A phenylalanine, the last of three clustered at the end of a helix, stands out in the binding site of this rhodanese domain-containing protein from Chloropicon. The binder is a 73-residue minibinder with two helices.

Target sequence: MEMVRLTARQWDVRGCLKGRRGGGRRYVSRVSAAMSPGGGRLIDGNRPTSPKAWKIQYKALKEKRVREVLGSDIDGLRRRGALLIDVRPSEEYDAGHIEGSLNVPLYKLIDGWSPQQCARKATFAFFGIFNGTEYNDKFESDLQALTDAKDEIVLICSTGGTLNPDQKSQSRAQSRSLMAAYDMIGLGYEKIRFLDGGYNQWRNEEREIVVND

Starting binder: MSPEERMERRYDGMLRVAMAKQGIYYPIIRRLEEAARRIEDGEEREAALEFVKALYQEAEAAPPLIVEYLILQ

In silico complex, binder last:
């Protein structure tokens, strides 16, 4: 069919088109058109989830001495007033979370029906993903509504990540917790911790959980 | 091979697969565009073309975002 042949030629031409992705950083403001295609503030012109952004995040997190904590540390931290902030999507938090933790998702299920959100859902679905997420534009405001910059904060995500990749056998050092920690440095937070192994390790250690309805 | 080098190889391989899928996706979007341009009602046609524009934008950005979604969980 002529459509199949035209489609193949169009793909070849369109595959050569470049430089229209969000290149180069314009501003630090994330409420402007300088946001990445998947959401979240560009970091030196890079998507916050990209390997290049991770290098920048890693350096800042090491300089600020963001600390890893163990599951065994959680009860003591909570008793001395540390705030446990779970950055997983709310559906995962509701299905099980650490007692006393508050949910402030960094990425959320695409739950709106704007033309762009519909297109994003359709595109994720084409790639076989039916629970696609997008950056939560309310992450910073919701966090600041629940905490102060001087609070001791323990971040919880699914995997935890690491700032000592040579000493860990994890498949990826970057994590949602560490991405959130980077953003929190920019907000002036000074006492940032993250849970080693995240919620997954907490479950593997068979520690107590809470379930919401 | 270091854990970082292993992840880079995995990332690159997954990216190639995602770009191949992107290539299949564009012709589908083109067909939707052609159908949208044939809509008789002007307001309905404009809404459909707005969605098609969004599909092109999401498709263009998709490969690295899909790979990073799968890796970062």
């Amino acid at each position: 069919m002529e459509m199949v042949r035209l489609t193949a030629r169009q793909w070849d031409v369109r595959g050569c088109l470049k430089g229209r992705r969000g290149g180069g950083r314009r501003y630090v403001s994330r409420v402007s058109a300088a946001m990445s295609p998947g959401g979240g503030r560009l970091i030196d012109g890079n998507r916050p989830t990209s390997p290049k952004a991770w290098k920048i995040q890693y350096k800042a997190l090491k300089e600020k001495r963001v600390r890893e904590v163990l599951g065994s540390d959680i009860d003591g931290l909570r008793r001395r007033g540390a705030l446990l902030i779970d950055v997983r999507p709310s559906e995962e938090y509701d299905a099980g979370h650490i007692e006393g933790s508050l949910n402030v998702p960094l990425y959320k299920l695409i739950d709106g029906w704007s033309p762009q959100q519909c297109a994003r859902k359709a595109t994720f679905a084409f790639f076989g993903i039916f629970n696609g997420t997008e950056y939560n534009d309310k992450f910073e405001s919701d966090l600041q509504a629940l905490t102060d910059a001087k609070d001791e904060i323990v971040l919880i995500c699914s995997t935890g990540g690491t700032l000592n990749p040579d000493q860990k056998s994890q498949s990826r050092a970057q994590s949602r917790s560490l991405m959130a920690a980077y953003d929190m440095i920019g907000l002036g937070y000074e006492k940032i911790r993250f849970l080693d192994g995240g919620y997954n390790q907490w479950r593997n250690e068979e520690r107590e959980i809470v379930v919401n309805d | 091979m270091s854990p970082e080098e292993r992840m880079e190889r995995r990332y690159d391989g997954m990216l190639r697969v995602a770009m191949a899928k992107q290539g299949i996706y564009y012709p589908i979007i083109r067909r939707l565009e052609e159908a949208a341009r044939r809509i008789e009602d002007g307001e309905e046609r404009e809404a459909a073309l707005e969605f098609v524009k969004a599909l092109y934008q999401e498709a263009e950005a998709a490969p690295p975002l899909i790979v990073e979604y799968l890796i970062l969980q």

All structures and outcomes here reflect how a computational model sees the interface, and none was measured in a lab. Each step makes substitutions in the parent sequence, meaning the best binder so far.

## Step 1: Ile28Gly + Tyr56Phe + Glu58Lys

Predicted affinity decreases sharply with Ile28Gly + Tyr56Phe + Glu58Lys, and the binder cannot be placed reliably. In the parent sequence, Glu58 forms a salt bridge with target Arg120 and a hydrogen bond with target Gln116. Binder Ile28 rests against target Phe126, while binder Tyr56 has no consistent partner. Charge reversal and a helix-weakening glycine could both contribute.

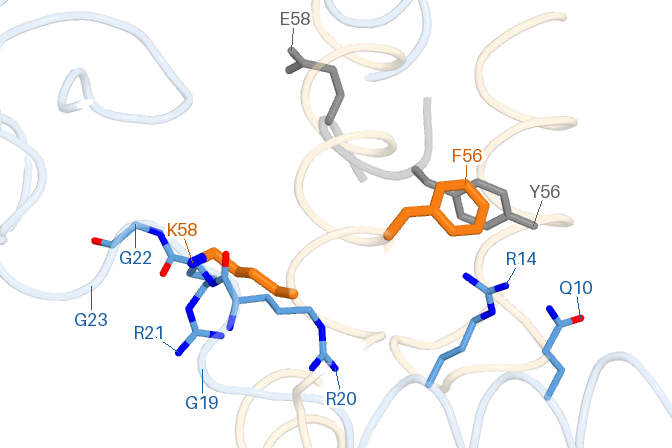
Glu58Lys and Tyr56Phe are overlaid on the parent pose, with old side chains gray, new ones orange and target residues, including Gln10, Arg14 and Arg20, blue. Here and below, any dashes link polar atoms that lie close in one sampled model; the description keeps to bonds found in a majority of the models.

## Step 2: Ile66Asn

Ile66Asn greatly reduces predicted binding, leaving no dependable model of the complex. The original isoleucine nestles among target Phe124, Phe127 and Ile129. Asparagine is similar in size but polar, and these hydrophobic side chains probably give its amide little in return for shedding water.

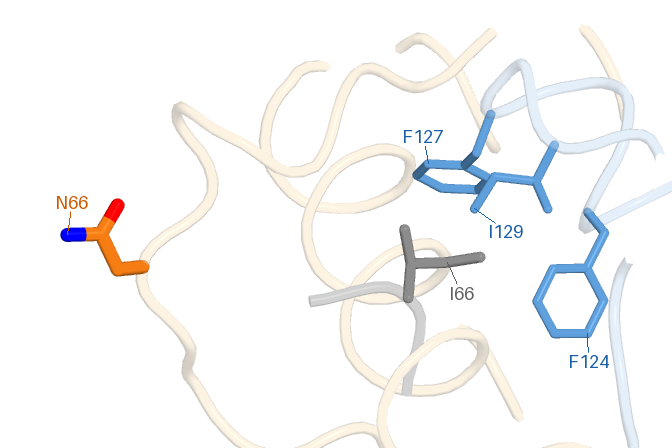
Ile66Asn is overlaid on the parent pose beside target Phe124, Phe127 and Ile129.

## Step 3: Leu55Ile + Glu58Ala + Ile66Pro

With Leu55Ile + Glu58Ala + Ile66Pro, predicted affinity decreases steeply and the binding mode becomes uncertain. Isoleucine reshapes a side chain that meets target Ala119, and alanine removes the charge paired with target Arg120. Proline may distort the binder's second helix where it faces the phenylalanines. Their individual effects cannot be separated.

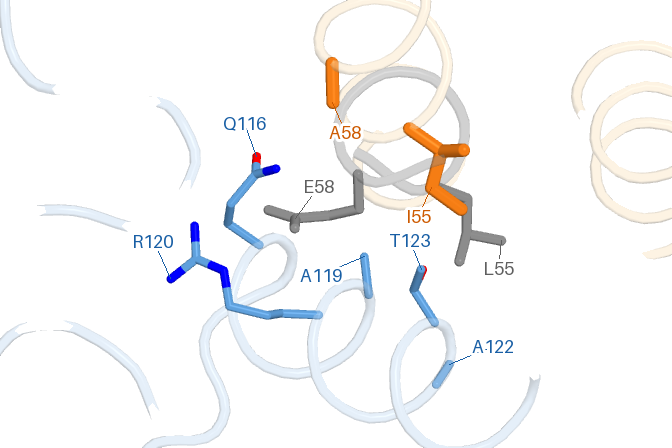
Glu58Ala and Leu55Ile are superimposed on the parent pose near target Gln116, Ala119 and Arg120.

## Step 4: Lys21Arg + Gln57Trp + Tyr69Phe

Predicted binding is reduced by Lys21Arg + Gln57Trp + Tyr69Phe, and the binder shifts. The new phenylalanine keeps the tyrosine's packing against target Phe124 and Ile129 but, lacking a hydroxyl, loses its hydrogen bonds to target Asn131. Tryptophan trades a hydrogen bond with target Gln116 for contact with target Pro37. Arginine gains a hydrogen bond to the backbone of target Phe126, apparently too little to compensate.

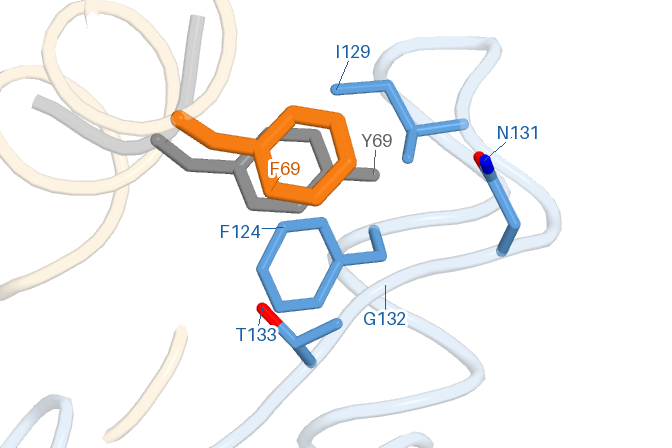
Tyr69Phe is shown with target Phe124, Ile129, Asn131, Gly132 and Thr133.

## Step 5: Glu68Leu

Glu68Leu brings a large decrease in predicted affinity, and no convincing complex emerges. The glutamate forms a salt bridge with target Arg47 and a hydrogen bond with target Thr49. Leucine can make neither, which suggests that packing alone is insufficient here.

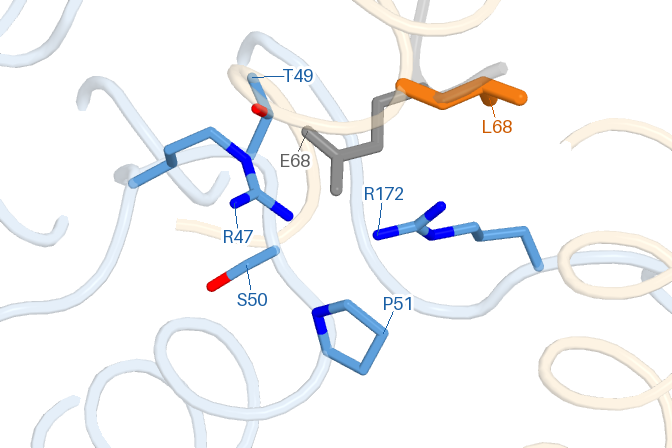
Glu68Leu is overlaid on the parent pose near target Arg47, Thr49 and Arg172.

## Step 6: Phe51His + Glu58His + Leu72Tyr

After Phe51His + Glu58His + Leu72Tyr, predicted binding is much reduced and the binder's placement is unresolved. The histidines replace a hydrophobic ring lying on target Cys118 and Ala119 and the acid paired with target Arg120. Tyrosine may be too bulky for the leucine's place among target Thr49, Gln174, Arg176 and Met179. Any of these could be responsible.

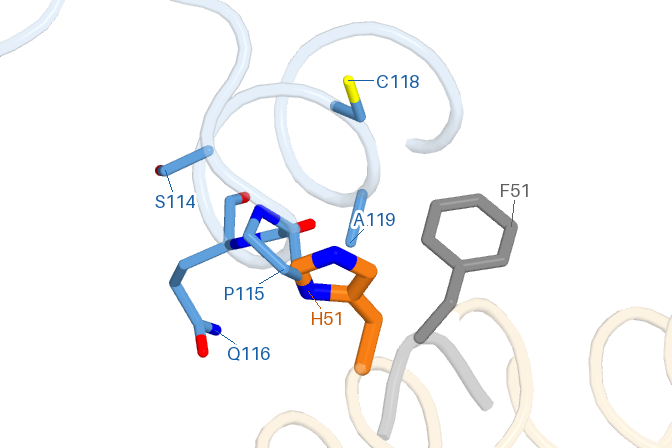
Phe51His is superimposed on the parent pose beside target Pro115, Cys118 and Ala119.

## Step 7: Arg31Met + Glu58Phe + Ile66Leu

Arg31Met + Glu58Phe + Ile66Leu strongly decreases predicted affinity, with no trustworthy pose. Binder Arg31 has no regular target contact to lose. Likelier causes are the removal of the salt bridge to target Arg120 and leucine's different branching against the target phenylalanines, though neither is isolated.

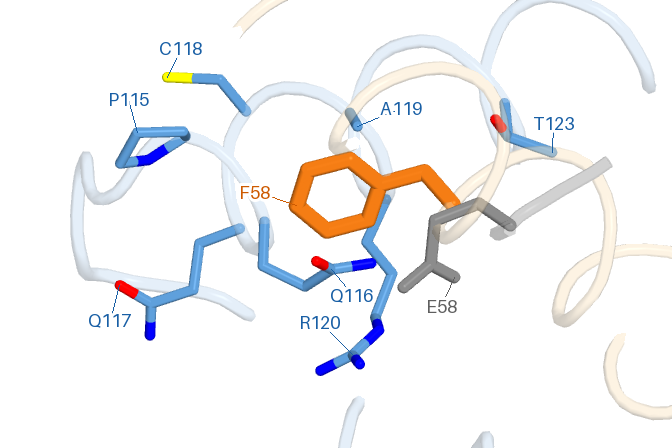
Glu58Phe is overlaid on the parent pose near target Gln116, Arg120 and Thr123.

## Step 8: Tyr25Met + Glu58Asp + Leu70Tyr

Predicted affinity decreases with Tyr25Met + Glu58Asp + Leu70Tyr, and the pose moves. The shorter aspartate keeps the salt bridge to target Arg120 and bonds to its backbone, but no longer reaches target Gln116. Methionine preserves packing but gives up the hydrogen bond to target Thr123. These losses may outweigh the new tyrosine's hydrogen bond to the backbone of target Phe127.

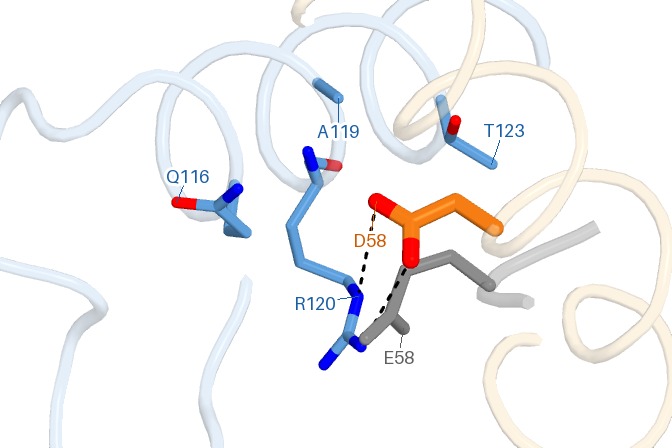
Glu58Asp appears with target Gln116, Ala119, Arg120 and Thr123.

## Step 9: Glu68Met

Glu68Met reduces predicted binding severely, and the binder finds no definite position. Methionine is about as long and flexible as glutamate, yet it fares like leucine. The missing carboxylate, which engages target Arg47 and Thr49, is the likely common cause.

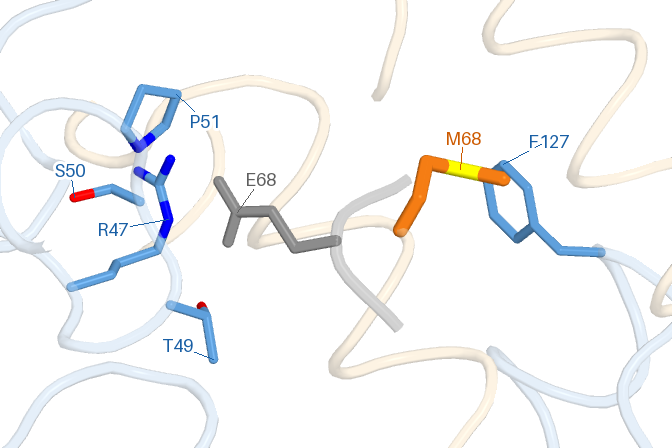
Glu68Met is superimposed on the parent pose beside target Arg47, Thr49 and Pro51.

## Step 10: Pro3Gln + Leu55Gly + Ala59Gly

For Pro3Gln + Leu55Gly + Ala59Gly, the decrease in predicted affinity is large and the complex is poorly defined. In the parent sequence, Leu55 leans on target Ala119, Ala59 grazes target Thr123, and Pro3 has no persistent contact. Glycines one turn apart strip away packing surface and may loosen the second helix.

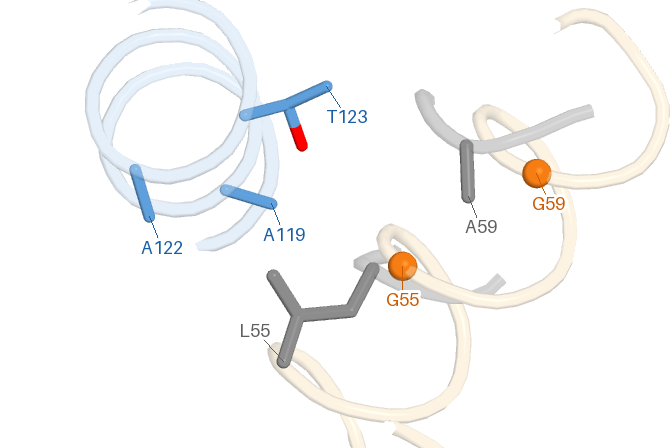
Leu55Gly and Ala59Gly are overlaid on the parent pose near target Ala119, Ala122 and Thr123.

## Step 11: Tyr69Leu

Predicted binding is reduced with Tyr69Leu. Tyrosine lies against target Phe124, Ile129, Gly132 and Thr133 and hydrogen-bonds to target Asn131, whereas leucine only brushes the site. Binder Leu65 also loses contact with target Pro37 and Arg47. This pocket seems to suit a long aromatic side chain with a polar tip.

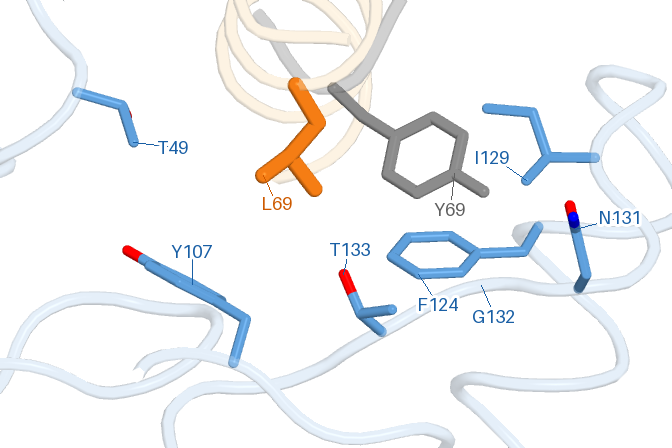
Tyr69Leu is shown with target residues including Tyr107, Phe124 and Asn131.

## Step 12: Glu68Asp

Predicted affinity increases with Glu68Asp, and this variant becomes the parent sequence. Aspartate retains the salt bridge to target Arg47 and the hydrogen bond to target Thr49, while the binder shifts. Binder Met7 leaves target Ser171 and Arg172 to join binder Glu8 against target Pro51, and binder Tyr11 gains contact with target Ser50. Making the same bonds with a shorter side chain may seat the first helix more favorably.

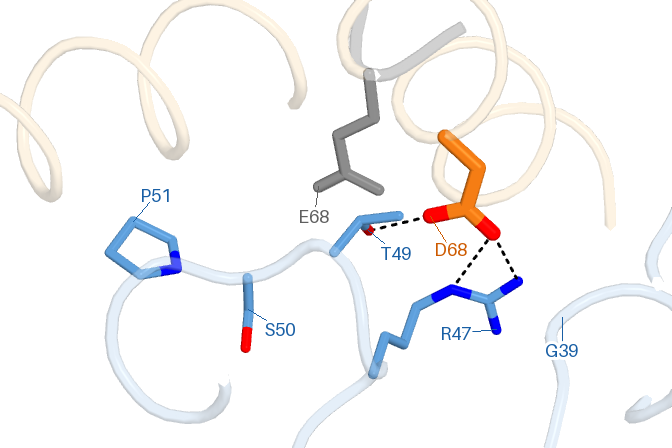
Glu68Asp appears with target Gly39, Arg47, Thr49, Ser50 and Pro51.

## Step 13: Glu4Ala + Glu60Gln + Ala62Pro

Glu4Ala + Glu60Gln + Ala62Pro greatly reduces predicted binding. Alanine removes a salt bridge to target Lys55, while proline loses the contact with target Phe127 and may kink the helix. The binder moves and gives up its recent gains at target Ser50 and Pro51. A backbone hydrogen bond from binder Gln60 to target Arg47 and new salt bridges to target Arg172 apparently cannot offset this.

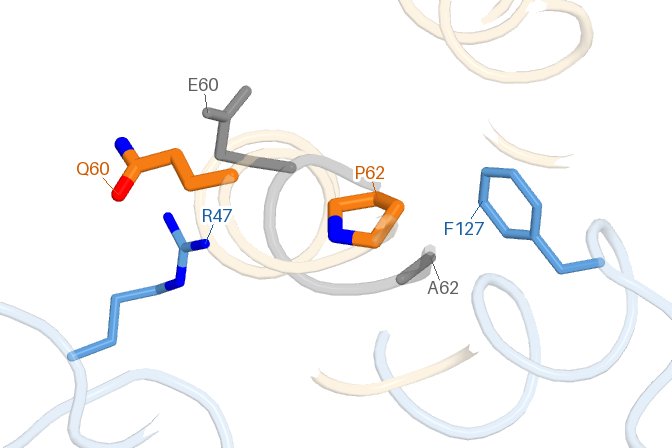
Glu60Gln and Ala62Pro are shown near target Arg47 and Phe127, with the parent binder overlaid on the new pose.

## Step 14: Tyr11Phe + Ile66Ala + Tyr69Gln

With Tyr11Phe + Ile66Ala + Tyr69Gln, predicted affinity decreases sharply and no reliable arrangement is found. The first substitution only removes a hydroxyl from a ring beside target Ser50 and Pro51. The others take hydrophobic bulk away from target Phe124 and Ile129, a more plausible cause given steps 2 and 11.

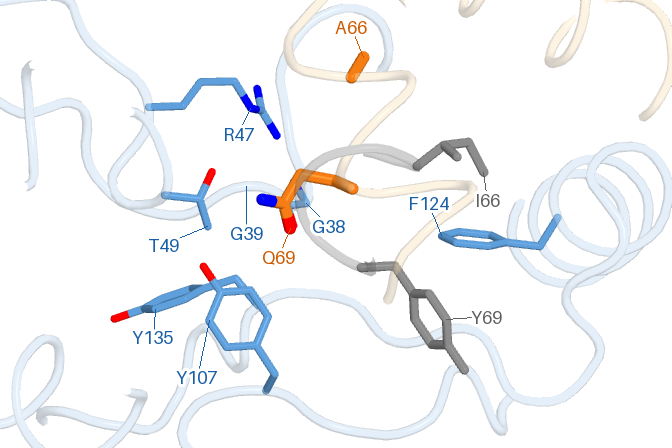
Tyr69Gln and Ile66Ala are overlaid on the parent pose near target Thr49, Tyr107 and Phe124.

## Step 15: Lys21Met + Pro64Gly + Ile71Thr

Lys21Met + Pro64Gly + Ile71Thr improves predicted binding, and all three substitutions are kept. Methionine covers target Phe126 and Phe127 as lysine does, but without a charge. Glycine only skims target Arg47, which proline rests against. Threonine stays on target Thr49 and exchanges target Arg172 for Gln174.

Elsewhere, contacts form with target Pro165 and Arg120, while binder Gln57 loses its hydrogen bond to target Gln116. A better hydrophobic match or a freer backbone could explain the gain, but no single substitution can be credited.

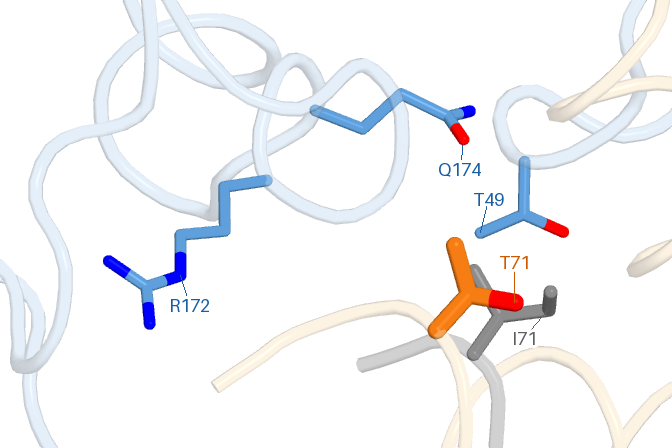
Ile71Thr is shown with target Thr49, Arg172 and Gln174.

## What the predictions favor

The best design carries Lys21Met + Pro64Gly + Glu68Asp + Ile71Thr, and its predicted binding is greatly improved over the start.

Final binder: MSPEERMERRYDGMLRVAMAMQGIYYPIIRRLEEAARRIEDGEEREAALEFVKALYQEAEAAPGLIVDYLTLQ

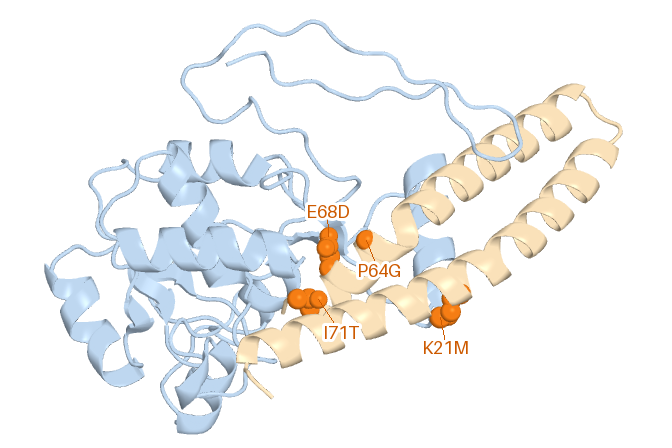
The final complex shows the target in pale blue and the binder in pale orange, with substituted side chains as orange spheres.

The predictions favor hydrophobic cover for target Phe124, Phe126 and Phe127, supplied by binder Met21, Ile24, Tyr25, Ile28, Ala62, Leu65 and Ile66. Binder position 69 does best with tyrosine, which combines ring packing with a hydrogen bond to target Asn131. Binder Phe51 and Leu55 extend the nonpolar face to target Ala119, though neither is tested alone.

Two target arginines appear to want acidic partners. Binder position 68 faces Arg47 and favors aspartate over glutamate. Binder position 58 faces Arg120 and is best left as glutamate, although that evidence comes only from combined substitutions.

The predictions argue against a polar residue such as asparagine at binder position 66 and a nonpolar one at 68. More tentatively, they disfavor prolines at 62 or 66 and paired glycines at 55 and 59, along the helix that carries most of the interface.